# Exploring mutations in a nanobody against a DUF2199 protein

The target is a DUF2199 domain-containing protein from Xanthomonadaceae.

Target sequence: MKAAMSGETMLPCSCCGELVALSDMEYSFTFPDAYHALDNAARCAPDTFCDANFCAIGGGQLFVRGVIPLPVEGGGDYCIGAWVELVEHDWRLARMMWDEPGNDRVPEFAGTLANHIPRVYEFSTLGLELRVQLHDDTRPTFRLLDSGHPLEDEQRQGITPHRAAFFTGLPDLD

Starting nanobody binder, numbered sequentially like the target: DVQLVESGGGLVQPGGSLRLSCAASESSFSTRSMAWYRQGPGEQRELVAVIYARGYTDYADSVKGRFTISRDNAKNMVYLLMSNLRPEDTAVYYCNRGRSGPWGQGTQVTVSS

All structures and outcomes here are unverified predictions from a structural model, not measurements.

## 1. Histidine in place of Ser33

With histidine in place of Ser33 in the binder's CDR1, the complex is predicted to be less stable than with the starting design, our initial reference. The mutation exchanges a small hydroxyl side chain for a bulkier ring. Neither design has a reliable placement on the target, so contacts cannot explain the difference. Ser33 stays.

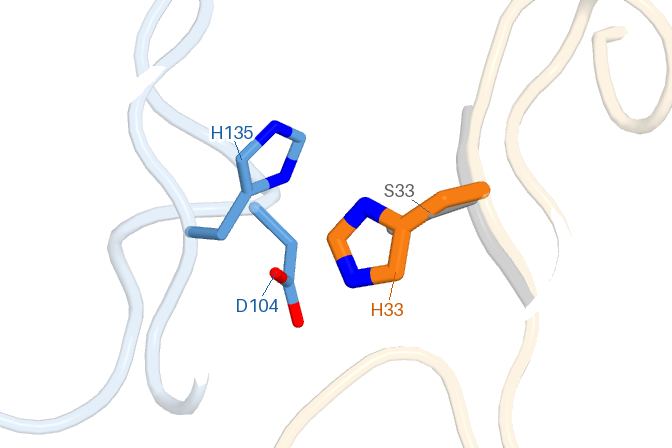
Histidine (orange) in place of Ser33 (gray) near target Asp104 and His135 (blue), with the old binder laid onto the new pose. These views use one predicted model apiece and draw its polar contacts as dashes; the description keeps to bonds found in a majority of the models.

## 2. Phenylalanine in place of Tyr52

The candidate with phenylalanine in place of Tyr52, in CDR2, is expected to bind less strongly than the reference. The aromatic ring remains and the hydroxyl goes, but again neither design docks convincingly, so we cannot tie the result to a lost contact. The reference is unchanged.

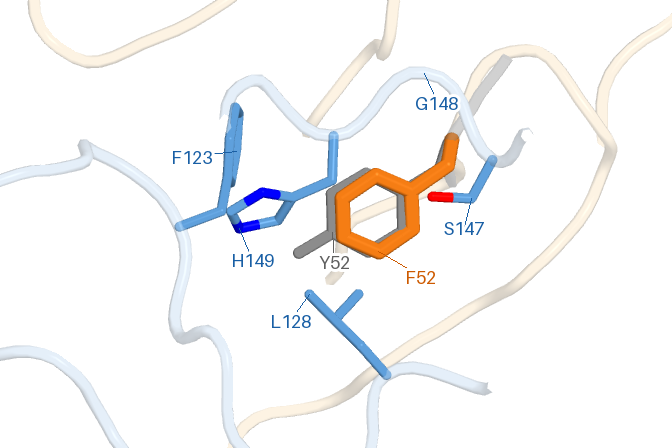
Phenylalanine in place of Tyr52 near target Phe123, Leu128, Ser147, Gly148 and His149, with the old binder laid onto the new pose.

## 3. Serine in place of Ala53, arginine in place of Ser100

In the modelled complex, the candidate with serine in place of Ala53 and arginine in place of Ser100 binds far more favorably than the reference. A well-defined pose now appears. In CDR2, Ser53 hydrogen-bonds to target Glu129. In CDR3, Arg100 forms salt bridges with target Asp146, Glu152 and Asp153, and its backbone hydrogen-bonds to Asp146. It also packs against Asp146 and the target's Arg156.

The surrounding acids plausibly outweigh repulsion from Arg156, though we cannot divide the credit between the mutations. Both enter the reference.

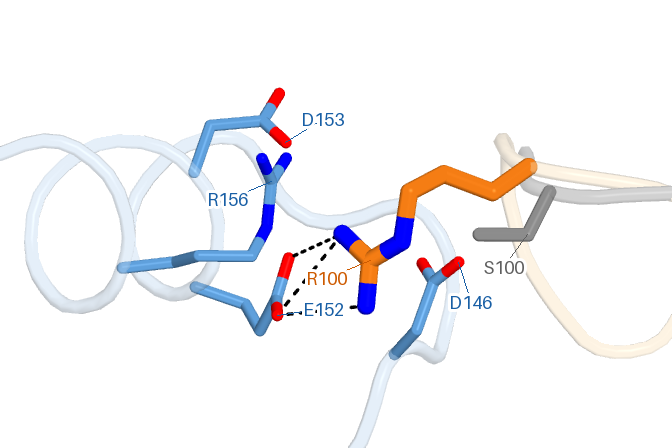
Arginine in place of Ser100, with target Asp146, Glu152, Asp153 and Arg156.

## 4. Glutamine in place of Arg99, leucine in place of Arg100

If the binder acquires glutamine in place of Arg99 and leucine in place of Arg100, the predicted complex is far less stable, and its pose becomes uncertain. In the reference, Arg99 forms a salt bridge with target Asp153, packs against Gly148 and hydrogen-bonds to Asp146 and the Gly148 backbone. Neutralizing both arginines probably leaves this acidic patch without a complementary charge, although their separate contributions are unknown. Both arginines stay.

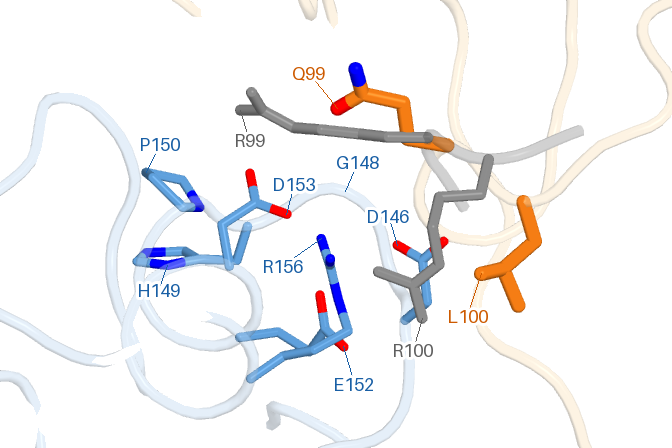
Glutamine and leucine in place of Arg99 and Arg100, laid onto the earlier pose near target Asp146, Gly148, Glu152, Asp153 and Arg156.

## 5. Valine in place of Tyr56

With valine in place of Tyr56 in CDR2, computed binding is much weaker than the reference's. The tyrosine rests against target Gly127, whereas the candidate has no dependable pose. Glycine leaves the backbone accessible to a flat ring, and short, branched valine probably cannot cover the same surface. Tyr56 is kept.

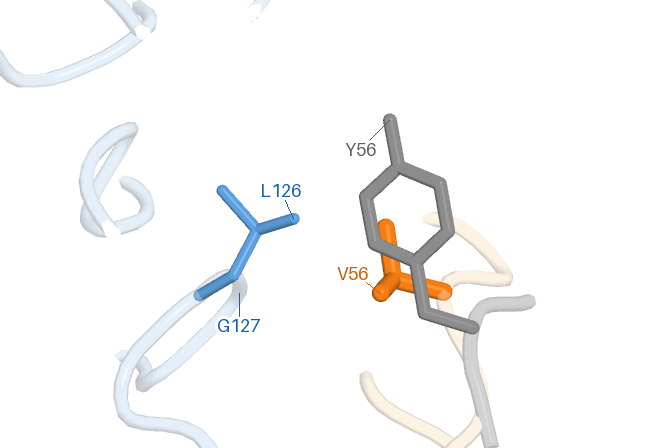
Valine in place of Tyr56, with target Leu126 and Gly127.

## 6. Histidine in place of Arg54

The candidate with histidine in place of Arg54, also in CDR2, is modelled as binding far less favorably than the reference. Arg54 packs against Glu85 and Thr112 on the target's strands, making a salt bridge to the former and a hydrogen bond to the latter. Histidine is shorter and mostly neutral, which may explain why the model can no longer place the binder reliably. The mutation is dropped.

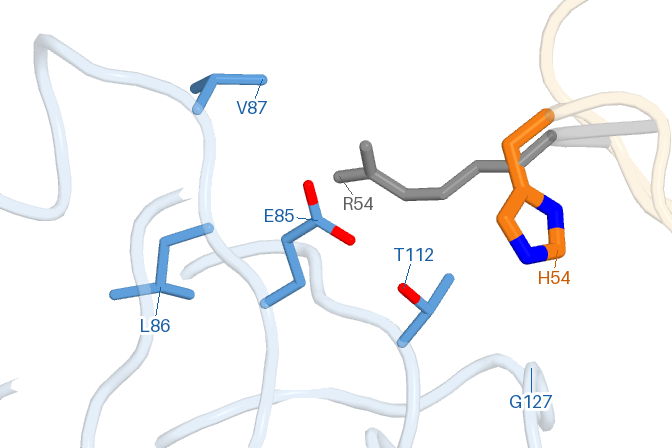
Histidine in place of Arg54, with target Glu85, Leu86, Val87, Thr112 and Gly127.

## 7. Leucine in place of Gly98

Given leucine in place of Gly98 in CDR3, the complex is expected to be less stable. The glycine only grazes target residues Asp146 to Gly148. Leucine packs against target Leu128 and Ser147, but the binder shifts.

Binder Tyr37 and Tyr52 gain hydrogen bonds to the target backbone, and Tyr52 meets target Leu126. Meanwhile, binder Arg32 loses its hold on Leu145 and Asp146, and the backbone of binder Ser33 loses its hydrogen bond to Glu129. The added packing apparently does not repay the disruption to CDR1, and Gly98 stays.

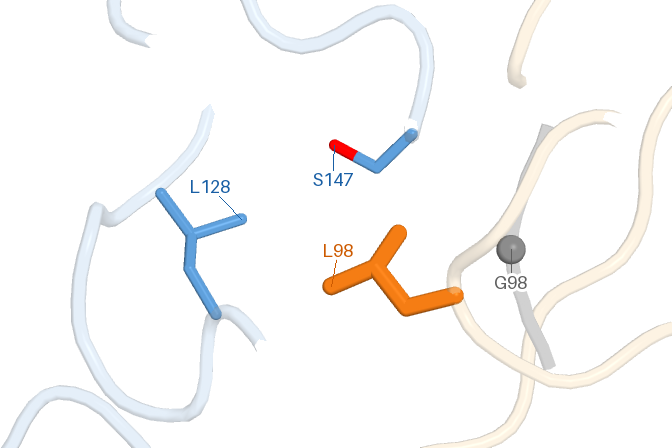
Leucine in place of Gly98 beside target Leu128 and Ser147, with the old binder laid onto the new pose.

## 8. Aspartate in place of Ser28

The candidate with aspartate in place of Ser28, in CDR1, is predicted to bind more strongly than the reference. Neither residue makes lasting contact with the target. Elsewhere, binder Tyr56 gains packing against target Leu126, while binder Arg99 loses its salt bridge to Asp153. These contacts do not clearly explain the gain, which may come indirectly from the loop's shape. Asp28 joins the reference.

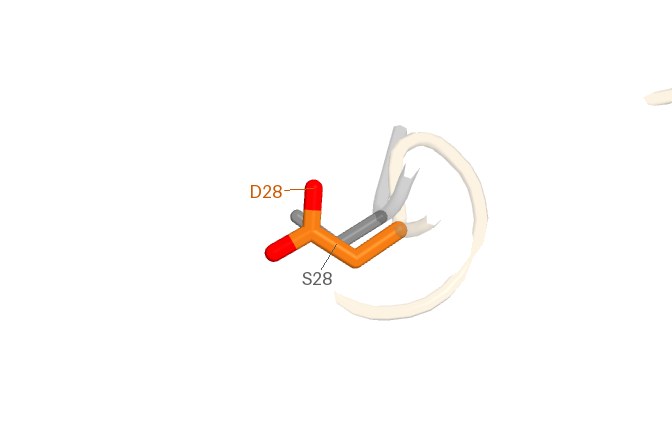
Aspartate in place of Ser28, with no target residue close enough to be drawn.

## 9. Asparagine in place of Arg54

In the modelled complex, asparagine in place of Arg54 makes binding less favorable than in the reference. The short, neutral amide gives up arginine's contacts with target Glu85 and Thr112 and finds no steady partner. Binder Arg99 recovers its salt bridge to Asp153, apparently without making up the loss. Together with the histidine result, this suggests that position 54 needs reach and positive charge. Arg54 remains.

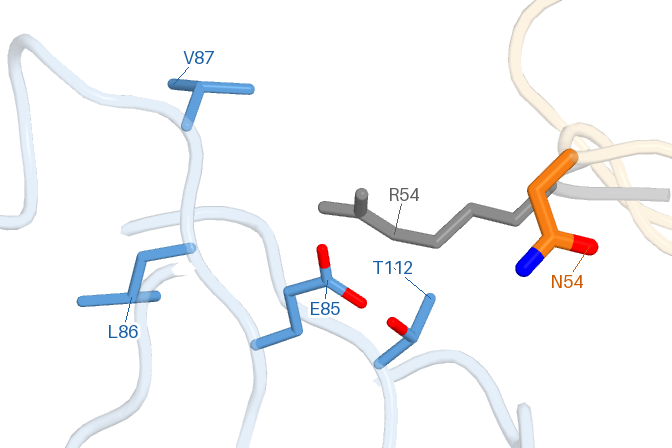
Asparagine in place of Arg54, with target Glu85, Leu86, Val87 and Thr112.

## 10. Serine in place of Asp58, leucine in place of Arg99

Assuming the binder acquires serine in place of Asp58 and leucine in place of Arg99, the computed complex is much less stable, with no trustworthy pose. In the reference, CDR2's Asp58 packs against target Phe123 and hydrogen-bonds to the backbone of Ser124, while Arg99 engages Asp146 and Gly148. Serine may be too short for the first role, and leucine's side chain cannot hydrogen-bond. Either mutation, or both, could be responsible, and neither is kept.

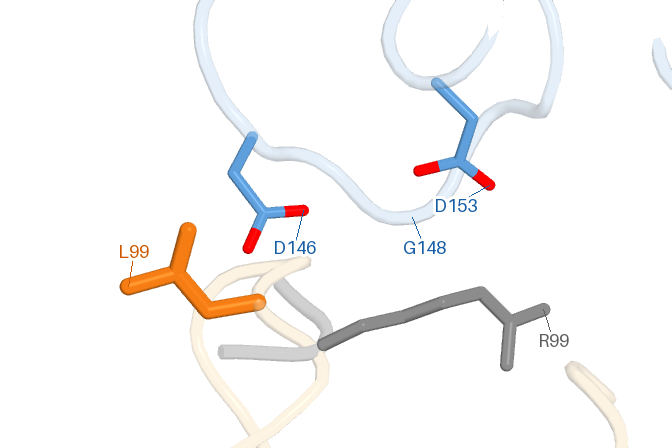
Leucine in place of Arg99, laid onto the earlier pose near target Asp146, Gly148 and Asp153.

## 11. Tryptophan in place of Val50

Predicted binding for the candidate with tryptophan in place of Val50, in CDR2, is far weaker than for the reference. Valine packs against target Phe123, but with tryptophan the binder's placement becomes unreliable. Both side chains are hydrophobic, so size is the likely problem: the large indole may crowd a site that valine already fills. Val50 stays.

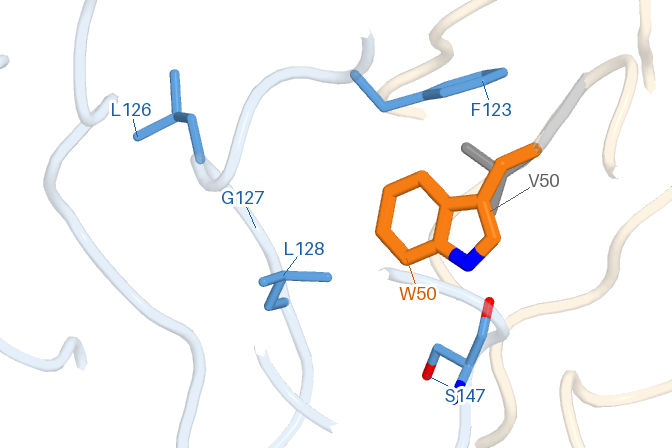
Tryptophan in place of Val50, laid onto the earlier pose near target Phe123, Leu126, Gly127, Leu128 and Ser147.

## 12. Isoleucine in place of Tyr59

The candidate with isoleucine in place of Tyr59, in CDR2, binds less favorably than the reference in the model. Both residues merely brush target Phe123, but binder Tyr56 loses its packing against target Leu126. Tyr59 may therefore help hold CDR2 in shape, and it is retained.

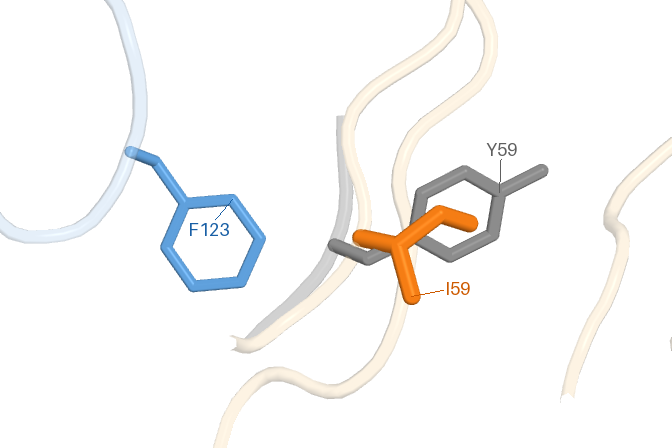
Isoleucine in place of Tyr59, with target Phe123.

## 13. Alanine in place of Ser53, serine in place of Arg100

With alanine in place of Ser53 and serine in place of Arg100, the complex is predicted to be less stable. Ala53 keeps the backbone hydrogen bond to target Glu129 but lacks serine's side-chain bond. Ser100 hydrogen-bonds to target Asp146, but arginine's packing and its salt bridges to Asp146 and Glu152 are gone. Binder Ser33 also loses its hydrogen bond to target Ser147.

These losses probably explain the decline, though the two mutations again cannot be separated. The reference keeps Ser53 and Arg100.

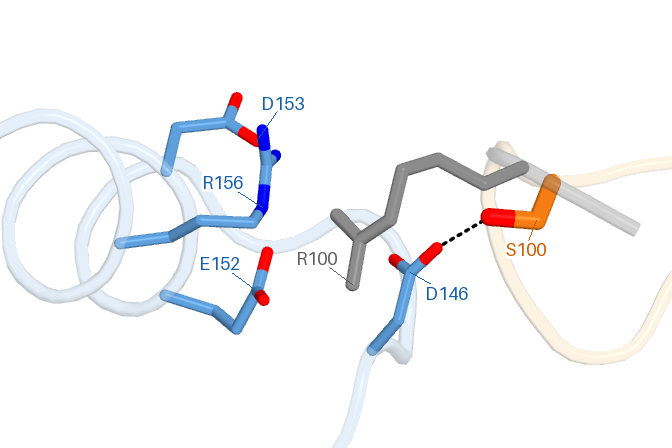
Serine in place of Arg100, with target Asp146, Glu152, Asp153 and Arg156.

## 14. Arginine in place of Tyr52

The candidate with arginine in place of Tyr52 is expected to bind far more strongly than the reference. Tyrosine packs against target Gly127 and Leu128. Arginine keeps the Gly127 contact and hydrogen-bonds to the backbone of target Ser147, so its long side chain links a strand and a loop of the target.

Binder Ser53 now packs against Glu129, and Arg99 regains its salt bridge to Asp153. Binder Arg32 loses a salt bridge to Glu129, and Ser33 its hydrogen bond to Ser147. Arginine's reach and hydrogen bonding plausibly tip the balance, and this candidate becomes the reference.

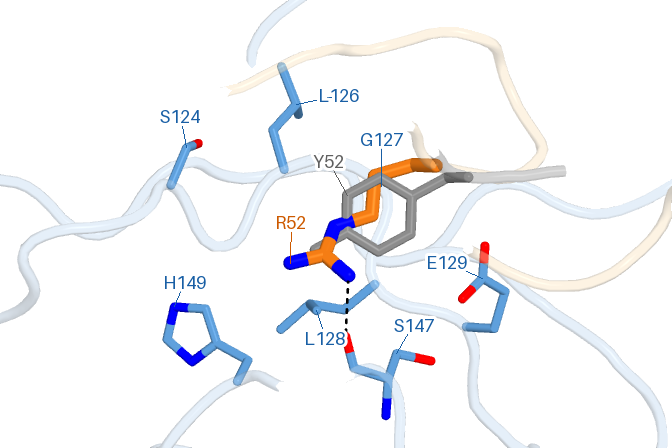
Arginine in place of Tyr52, with target Ser124, Leu126 to Glu129, Ser147 and His149.

## 15. Valine in place of Arg52

In the modelled complex, the candidate with valine in place of Arg52 binds much less favorably than the reference. Valine still packs against target Gly127, but the hydrogen bond to the Ser147 backbone disappears. This supports the inference that position 52 benefits from a long hydrogen-bond donor as well as packing. Arg52 stays.

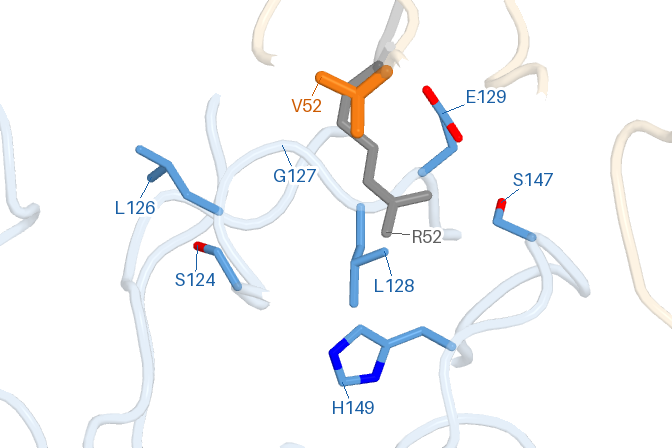
Valine in place of Arg52, with target Ser124, Leu126 to Glu129, Ser147 and His149.

## What the predictions favor

The best design overall is candidate 14, which carries Asp28, Arg52, Ser53 and Arg100. It has a well-defined modelled interface and is predicted to bind far better than the starting design.

Final sequence: DVQLVESGGGLVQPGGSLRLSCAASESDFSTRSMAWYRQGPGEQRELVAVIRSRGYTDYADSVKGRFTISRDNAKNMVYLLMSNLRPEDTAVYYCNRGRRGPWGQGTQVTVSS

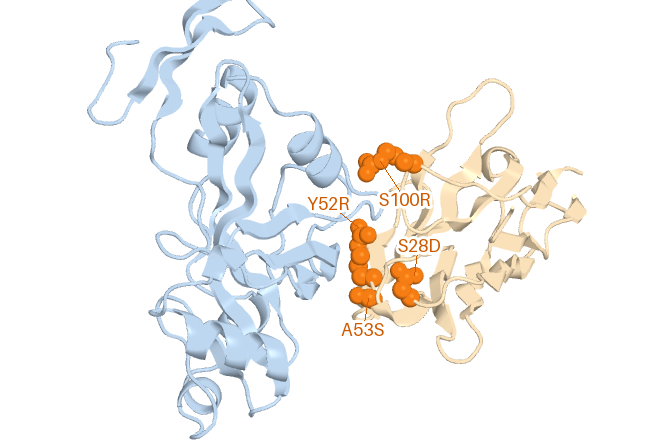
The whole final complex, with the target pale blue, the binder pale orange and the side chains that differ from the start as orange spheres.

The predictions favor long, positively charged side chains at several binder positions. Arg54 pairs with target Glu85, Arg99 and Arg100 face the acidic patch of Asp146, Glu152 and Asp153, and Arg52 reaches the Ser147 backbone. Small hydroxyl side chains at binder positions 33 and 53 suit target Glu129, while binder Arg32 holds Leu145 and Asp146.

The packing contacts appear to depend on fit. Target Leu126 and Gly127 suit the flat ring of binder Tyr56. Target Phe123 is met by the modestly sized Leu47, Val50, Asp58 and Ala60 of the binder, with Asp58 also hydrogen-bonding to the Ser124 backbone. Binder Asp28 and Tyr59 seem to help indirectly.

The predictions argue against adding bulk at binder positions 50 and 98, shrinking Tyr56, neutralizing the CDR3 arginine pair, or putting short, neutral side chains at positions 52 and 54.